# Designing a Minibinder for Gamma-Glutamylcyclotransferase

An acidic surface poses a chemical problem: its carboxylates are well solvated, and a binder that covers them must compensate for the water it displaces. This site on gamma-glutamylcyclotransferase from Winkia mixed such groups with aliphatic and aromatic side chains.

Target sequence: METTYRPFFVYGTLRPGETNNEAILGSHVEETAPAILHGYRLLLTPSYPMAVPTKDQGSQILGEIIYVARENFESILEDMDELEGYWGEGSSENLYTRVIARPALANGPRAGKEVETYLYVATQNALEQNASYTCPSSTGDWTKREQDFSE

Starting 71-residue minibinder: QKLSLSERLLQAQEKEMASLQQQLKAAREAGDKEEQARVLLKIFFLLYAFIYFIFYFTYISPRYRARRRQQ

Predicted structure:
Amino acid sequence: METTYRPFFVYGTLRPGETNNEAILGSHVEETAPAILHGYRLLLTPSYPMAVPTKDQGSQILGEIIYVARENFESILEDMDELEGYWGEGSSENLYTRVIARPALANGPRAGKEVETYLYVATQNALEQNASYTCPSSTGDWTKREQDFSE
Amino acid sequence: QKLSLSERLLQAQEKEMASLQQQLKAAREAGDKEEQARVLLKIFFLLYAFIYFIFYFTYISPRYRARRRQQ
């Protein structure tokens, strides 16, 4: 079965300028647009963030929508699934699960317009694995994480 | 010349480590102790992520990839 093409909302190590962007996305990015995802909160570990759903629709995560070349989409999706530890819908081994979300463009003439994207959301497995060294982000922005660590 | 995911991620980590080592050298030459501490902490976190990366791609990911194909 083919997976439907959608761009990705990235909010951590896959953001432009972050460690894993070039390795997975590389030269296959056709467009990048800053975006805001509502209804999720950002939890930080020293090495990567976790997105979790929340009932507080004012809670938000800042990131980017990444449009990849269609001919590379399936291989990029496989790489992202492996990086995030997603093994299939409903799998009990999933560290993150892949869902469809509608972040809104953050600026420009189309600010506020929602775009349907893939999003990786932490499962209970991820939360339990990192429970002793996570902290909430005060900004929802992984790039500003230094202000949230206890040091 | 196709690299696997783990090889590409390893190269990214090596590149970041080299950059942090240059930043540490510059901070030492400037006598900037706060920047030295900040860069050392980033190096520590990168090493921690590297250890987890090796464990994950050696022991965890192959087992779960095999299961996914059977589902």
């Amino acid at each position: 079965m083919e997976t439907t093409y959608r761009p990705f909302f990235v909010y951590g190590t896959l953001r432009p300028g972050e460690t894993n962007n070039e390795a997975i996305l590389g030269s296959h990015v056709e467009e990048t647009a800053p975006a805001i995802l509502h209804g999720y909160r950002l939890l930080l570990t020293p090495s990567y963030p976790m997105a979790v759903p929340t009932k507080d629709q004012g809670s938000q995560i800042l990131g980017e929508i990444i449009y990849v070349a269609r001919e590379n989409f399936e291989s990029i999706l496989e790489d992202m699934d492996e990086l995030e530890g997603y093994w299939g819908e409903g799998s009990s081994e999933n560290l993150y699960t892949r869902v469809i979300a509608r972040p809104a463009l953050a600026n420009g003439p189309r600010a506020g317009k929602e775009v349907e994207t893939y999003l990786y959301v932490a499962t209970q497995n991820a939360l339990e694995q990192n429970a002793s060294y996570t902290c909430p982000s005060s900004t929802g922005d992984w790039t500003k994480r230094e202000q949230d660590f206890s040091e | 010349q196709k690299l696997s995911l783990s090889e590409r991620l390893l190269q990214a980590q090596e590149k970041e480590m080299a950059s942090l080592q240059q930043q540490l050298k510059a901070a030492r030459e400037a006598g900037d102790k706060e920047e030295q501490a900040r860069v050392l902490l980033k190096i520590f976190f990168l090493l921690y992520a590297f250890i987890y990366f090796i464990f994950y791609f050696t022991y965890i990911s192959p087992r779960y990839r095999a299961r996914r194909r059977q589902q």

All structures and binding effects described here were computed, and would need confirming by experiment.

The binder's first helix set L5 and L9 against target I24 and paired R8 with target D79. Its second helix ran from target E146, past P46, to E82, W87 and E93. Each mutant was made from, and compared with, the best design so far.

## Mutant 1

The mutations were L5→I, L9→R, E16→N and F45→W. Predicted affinity fell sharply. Binder L5 and L9 had covered target I24, E16 had hydrogen-bonded to target T19, and F45 had rested on target P46. No reliable complex emerged to show which change mattered.

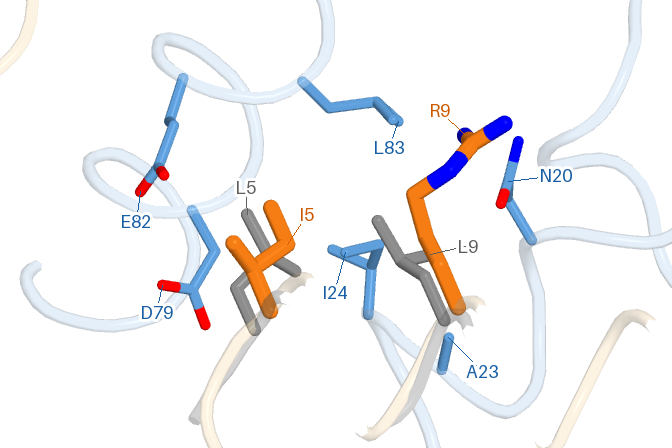
L5→I and L9→R near target N20, I24 and D79, with old side chains gray, new ones orange and target residues blue. In every panel, a dashed line is a polar contact in that particular model; a bond that most other predictions lack is treated as absent in the text.

## Mutant 2

Giving the binder R8→E, A49→S, R65→V and R68→Y produced a large predicted loss of binding. The arginines had formed salt bridges with target D79, E82 and D81, respectively. The mutant could not be placed with confidence, plausibly because so much complementary charge was gone.

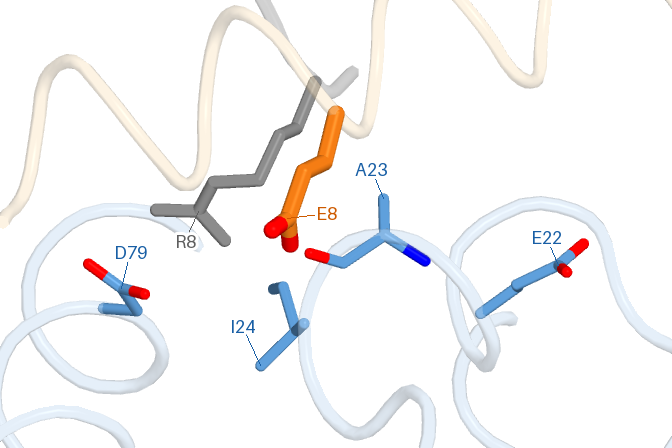
R8→E overlaid on the earlier pose, near target A23 and D79.

## Mutant 3

For L9→E, A12→L, F57→V and R68→L, the computed consequence was a large loss. Binder L9 had lain against target N20 and I24, where a carboxylate would probably be costly to bury. R68's salt bridge was also sacrificed, and the new arrangement remained uncertain.

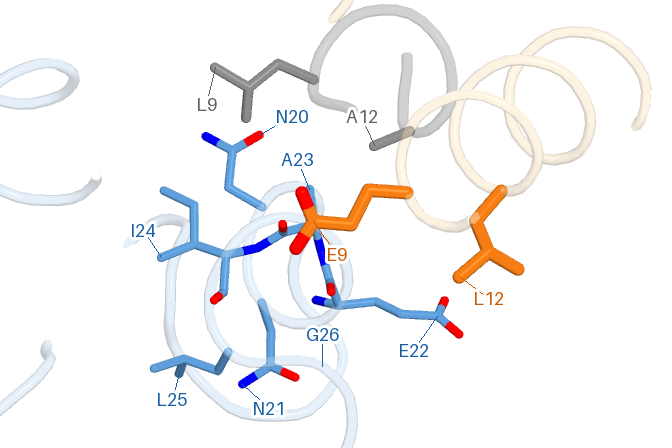
L9→E and A12→L overlaid on the earlier pose, near target N20, A23 and I24.

## Mutant 4

Next came L5→I, L41→Y, F45→L and Y48→W: modelled binding worsened greatly. Of the replaced residues, only L5 and F45 had made substantial contact, around target I24 and P46 respectively. Their shapes may have mattered, but there was no dependable structure to confirm it.

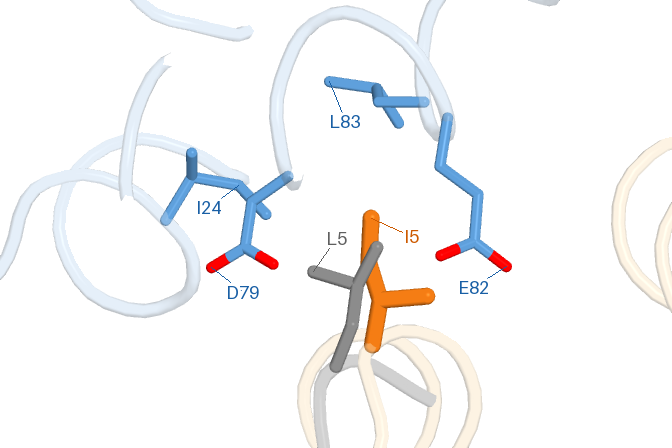
L5→I beside target I24, D79, E82 and L83.

## Mutant 5

This mutant carried L5→A, Y48→A, F57→W and R68→E. Predicted affinity dropped steeply, leaving no credible binding mode. Alanine probably could not fill leucine's place beside target I24, while glutamate reversed a charge that had paired with target D81.

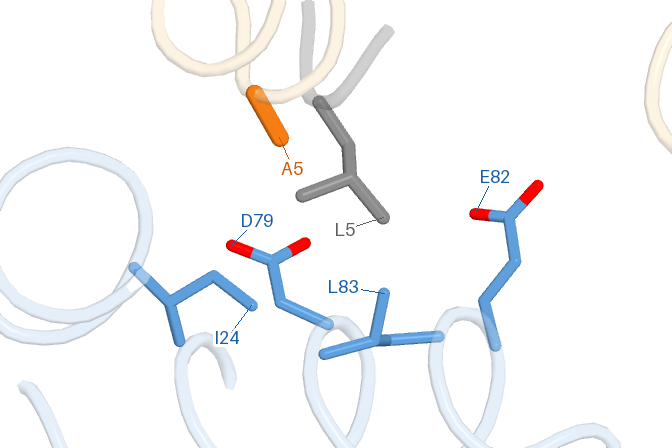
L5→A overlaid on the earlier pose, near target I24, D79 and E82.

## Mutant 6

When the binder took on L5→I alone, the expected result was weaker binding. Leucine had nestled against target I24, D79 and E82, whereas the isoleucine mutant had no well-defined position. The two side chains are isomers, so the loss suggested a need for leucine's shape or its greater helix propensity, since isoleucine branches closer to the backbone.

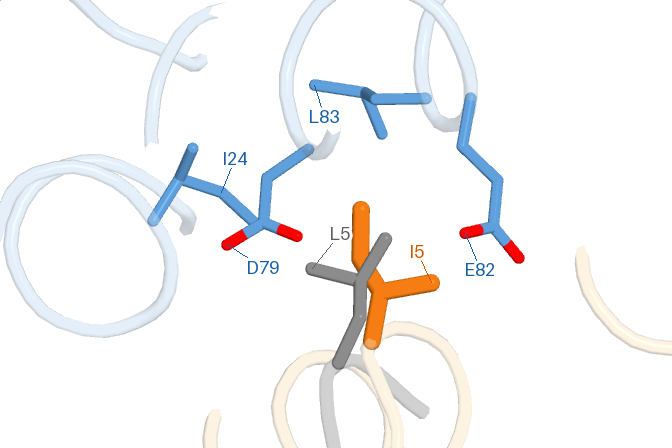
L5→I among target I24, D79, E82 and L83.

## Mutant 7

For Y48→H, the predicted effect on binding was negligible. Tyrosine had only grazed target S47 and Y133; histidine lay against target P46 and hydrogen-bonded to S47. Elsewhere, binder Y56 and R68 gained hydrogen bonds to the target backbone, but R68 lost its salt bridge, perhaps offsetting them. The starting design was retained.

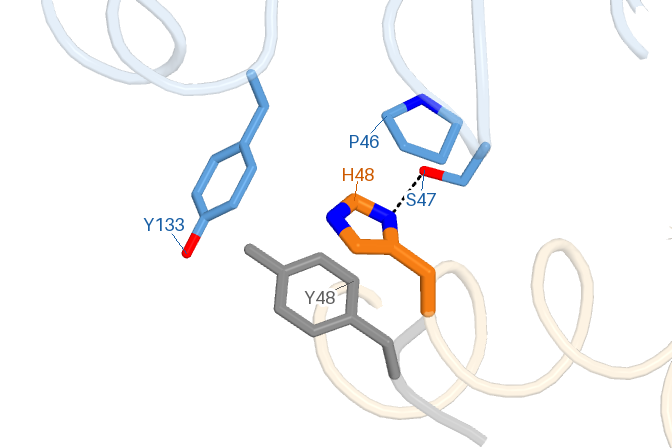
Y48→H beside target P46, S47 and Y133.

## Mutant 8

Here the mutations were K42→H, Y48→H, Y52→D and R65→L: computed binding improved greatly, and all were carried forward.

Binder H42 replaced lysine's salt bridge to target E146 with a hydrogen bond and close packing, and binder R38 and L41 also settled against that glutamate. H48 met target P46 and Y133, and both H48 and D52 hydrogen-bonded to target S47, whereas the old Y52 had merely brushed target L95 and Q129. L65 gave up arginine's salt bridge but still touched target E82.

Short polar side chains apparently suited the serine hydroxyl. Since Y48→H alone had been neutral, the gain required at least one of the other mutations.

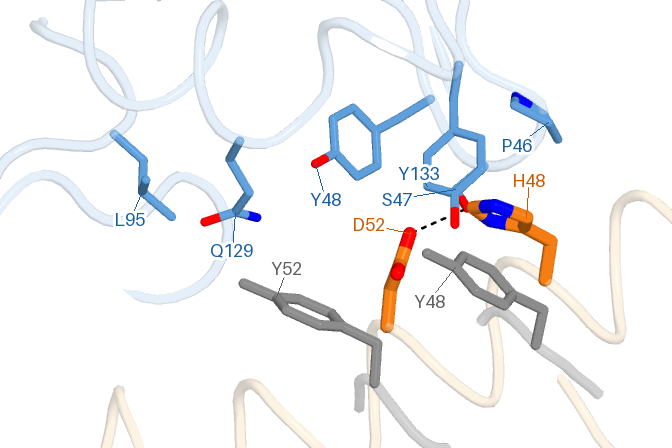
Y48→H and Y52→D near target P46, S47 and Y133.

## Mutant 9

The mutations were F44→I, F45→Y, Y64→F and L65→I. Predicted affinity was much lower. Binder position 44 lost target P46, and position 45 lost target R145. Lacking a hydroxyl, F64 gave up the hydrogen bond to target E93 and shifted toward target D81, E82 and Y86. Binder H48's hydrogen bond also disappeared, suggesting a widespread disturbance.

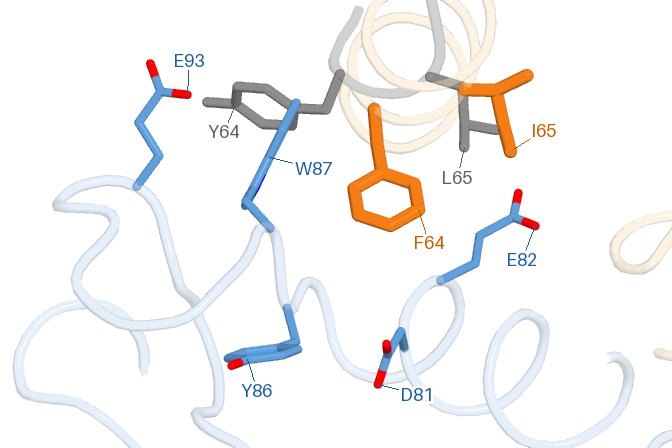
Y64→F and L65→I near target E82, W87 and E93.

## Mutant 10

Introducing Y64→H brought an improvement in modelled binding, and the mutation was kept. Like tyrosine, histidine rested against target W87 and E93 and hydrogen-bonded to the latter. A smaller polar ring may have fitted more comfortably, but the unchanged contacts did not explain the gain.

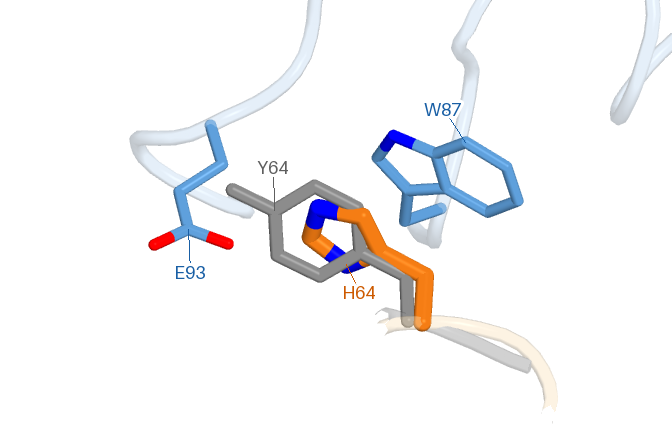
Y64→H beside target W87 and E93.

## Mutant 11

For S6→R, Q13→L, F57→Y and S61→A, the computed consequence was a gain, making this the best design so far. The hydrogen bond to target E82 passed from binder S61 to the new Y57, whose ring preserved phenylalanine's packing. Binder R63 gained a salt bridge to target E93, while R6, L13 and A61 made only glancing contacts. Combining packing and hydrogen bonding in one side chain may have helped, although no mutation was isolated.

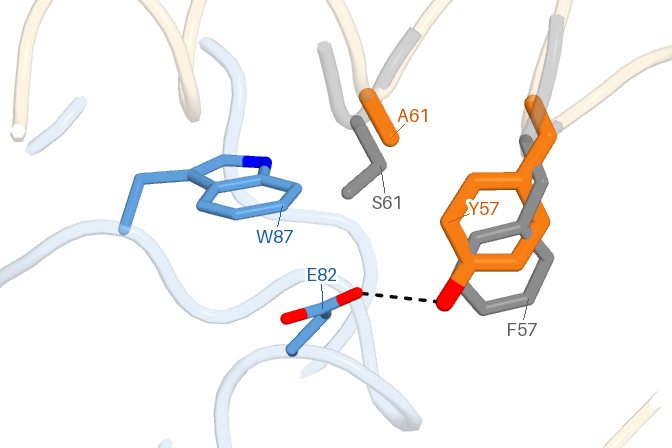
F57→Y and S61→A beside target E82 and W87.

## Mutant 12

Next came L9→E, H42→M, D52→L and Y57→H: predicted binding deteriorated badly, with no trustworthy complex. Methionine and leucine could not reproduce the hydrogen bonds to target E146 and S47, and glutamate put charge where binder L9 had met target L83. Polarity was probably mismatched in both directions.

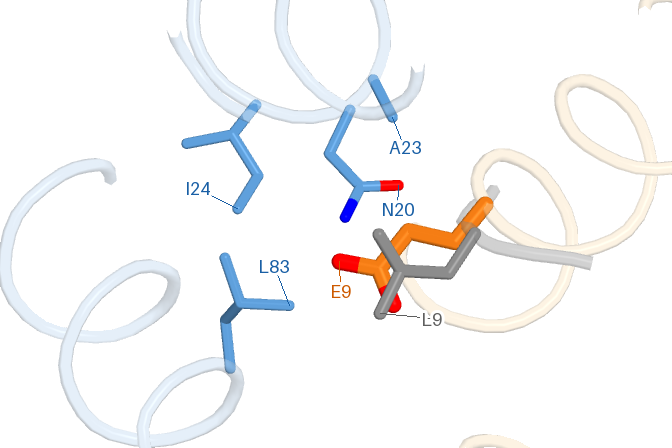
L9→E overlaid on the earlier pose, near target N20, I24 and L83.

## Mutant 13

This mutant carried R8→H, L41→V, F44→V and L65→H. Computed affinity fell heavily, and the binder's placement became uncertain. Its R8 had reached target D79, while L41, F44 and L65 had touched target E146, P46 and E82, respectively. The shorter replacements may have failed to span those gaps.

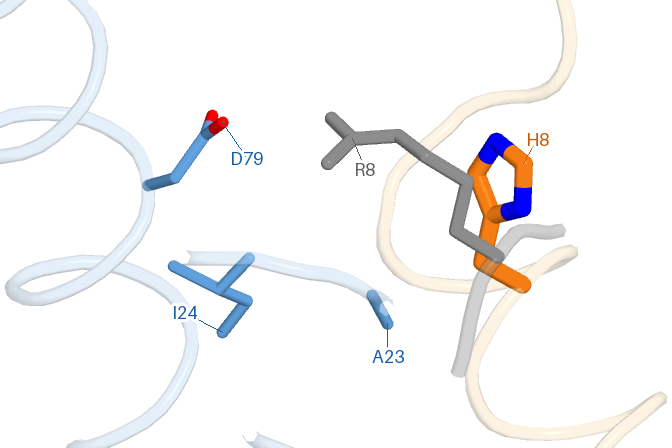
R8→H beside target A23, I24 and D79.

## Mutant 14

With L5→R, L9→K, L13→A and F45→Y, the expected result was a severe loss of binding. Binder L5 and L9 had both contacted target L83. No convincing structure was obtained, but positive charge seemed a poor substitute for hydrophobic packing, even on an acidic target.

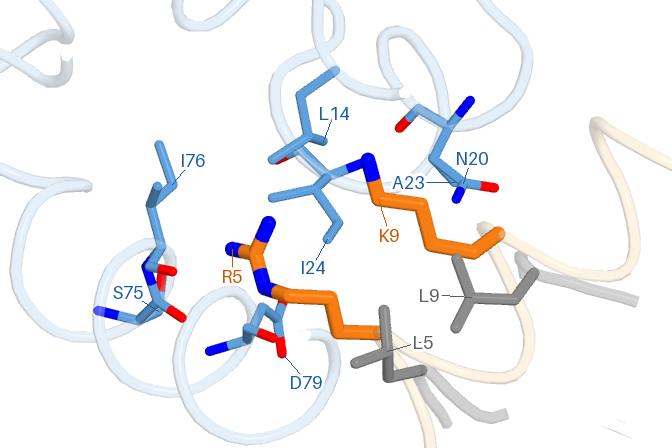
L5→R and L9→K overlaid on the earlier pose, near target N20, I24 and D79.

## Mutant 15

For Y56→F, the prediction was essentially no difference in binding. The ring stayed against target G85, W87 and L95, although the hydrogen bonds to the backbone of target E82 and G85 vanished. Those bonds may have only just repaid the cost of desolvating the hydroxyl. Tyrosine was retained.

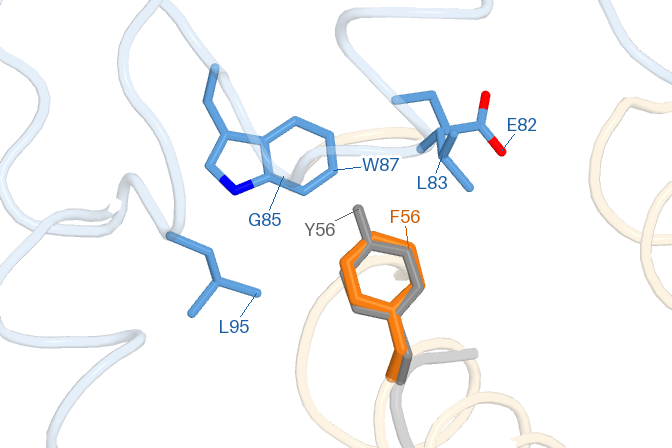
Y56→F among target E82, G85, W87 and L95.

## Mutant 16

Here the mutations were K2→E, H42→G, H48→Y and H64→F: modelled binding worsened. Binder G42 no longer reached target E146, R38 lost its salt bridge there, and F64 could not hydrogen-bond to target E93. These losses offered a likely explanation, since binder Y48 kept histidine's neighbours and position 2 made no lasting contact.

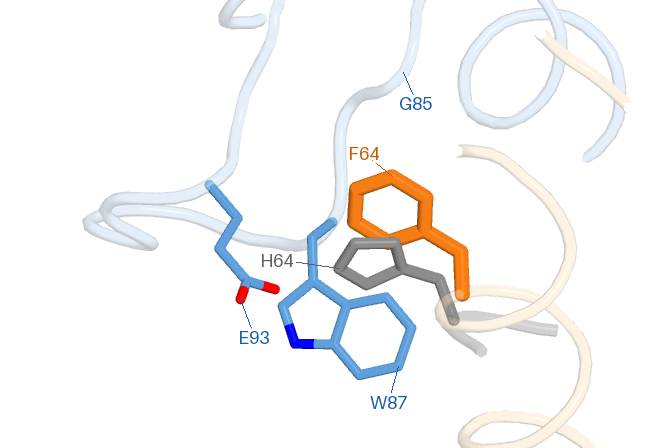
H64→F near target G85, W87 and E93.

## Mutant 17

The mutations were Y56→F, Y57→R, R63→F and L65→F. Predicted affinity declined sharply. Binder F56 and F65 disengaged, R57 left target E82, and F63 touched target E93 without arginine's salt bridge. Because Y56→F alone had been tolerated, the other mutations, or the combination, were probably responsible.

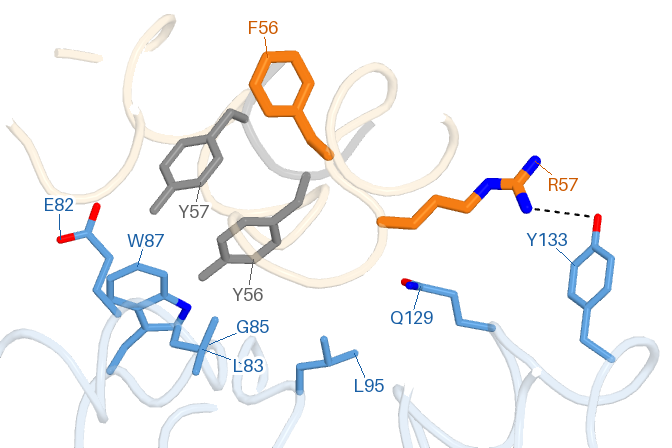
Y56→F and Y57→R near target E82, W87 and L95.

## Mutant 18

Giving the binder L5→I, R38→Q, F45→R and A61→M led to a large computed loss, without a reliable bound structure. L5→I had already been unfavorable alone. Removing the salt bridge to target E146, and placing arginine where binder F45 had met target R145 and F149, may have added to the cost.

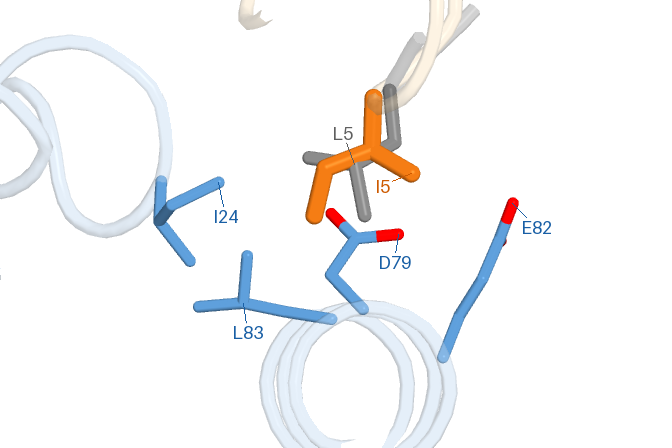
L5→I near target I24, D79, E82 and L83.

## Mutant 19

For R8→H alone, the predicted consequence was a large loss of binding. Arginine had hydrogen-bonded to the backbone of target A23 while pairing with target D79. Histidine, shorter and mostly uncharged, probably could not do both, and the mutant had no clear binding mode.

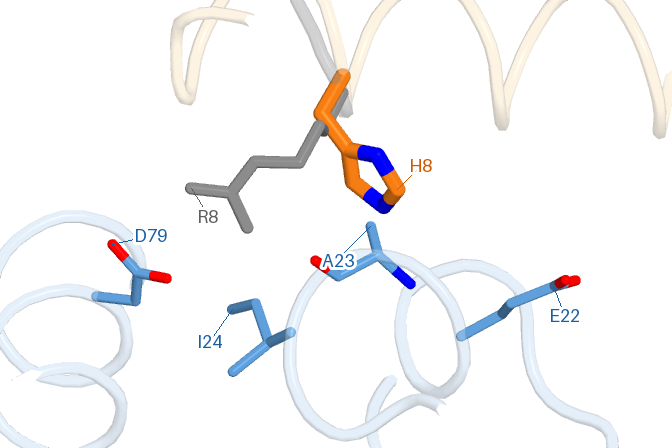
R8→H overlaid on the earlier pose, near target A23 and D79.

## What the target wants from a binder

The best design overall was mutant 11, which was predicted to bind far better than the start, with a confidently modelled interface. It carried S6→R, Q13→L, K42→H, Y48→H, Y52→D, F57→Y, S61→A, Y64→H and R65→L.

Final sequence: QKLSLRERLLQALEKEMASLQQQLKAAREAGDKEEQARVLLHIFFLLHAFIDFIFYYTYIAPRHLARRRQQ

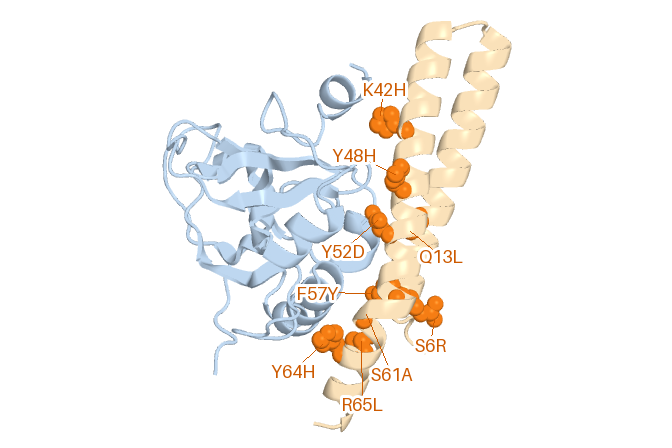
The final complex, with the target pale blue, the binder pale orange and side chains that differ from the start as orange spheres.

On the binder's first helix, the predictions favored leucine at position 5, against target I24 and L83, and arginine at position 8, reaching target D79. Single mutations supported both. Leucine also seemed preferable to a charged residue at position 9, although it was only ever changed in combination.

On the second helix, they favored histidine over tyrosine at position 64, beside target W87 and E93, and accepted either tyrosine or phenylalanine at 56. Combined mutations pointed less directly to phenylalanines at 44 and 45 over target P46, compact polar residues at 42, 48 and 52 around target E146 and S47, tyrosine at 57 against target E82, and arginines at 38 and 63 facing target glutamates.

The predictions argued against β-branching at position 5, losing arginine at 8, putting charge into the first helix's hydrophobic contacts, and stripping several polar partners from the target's carboxylates at once.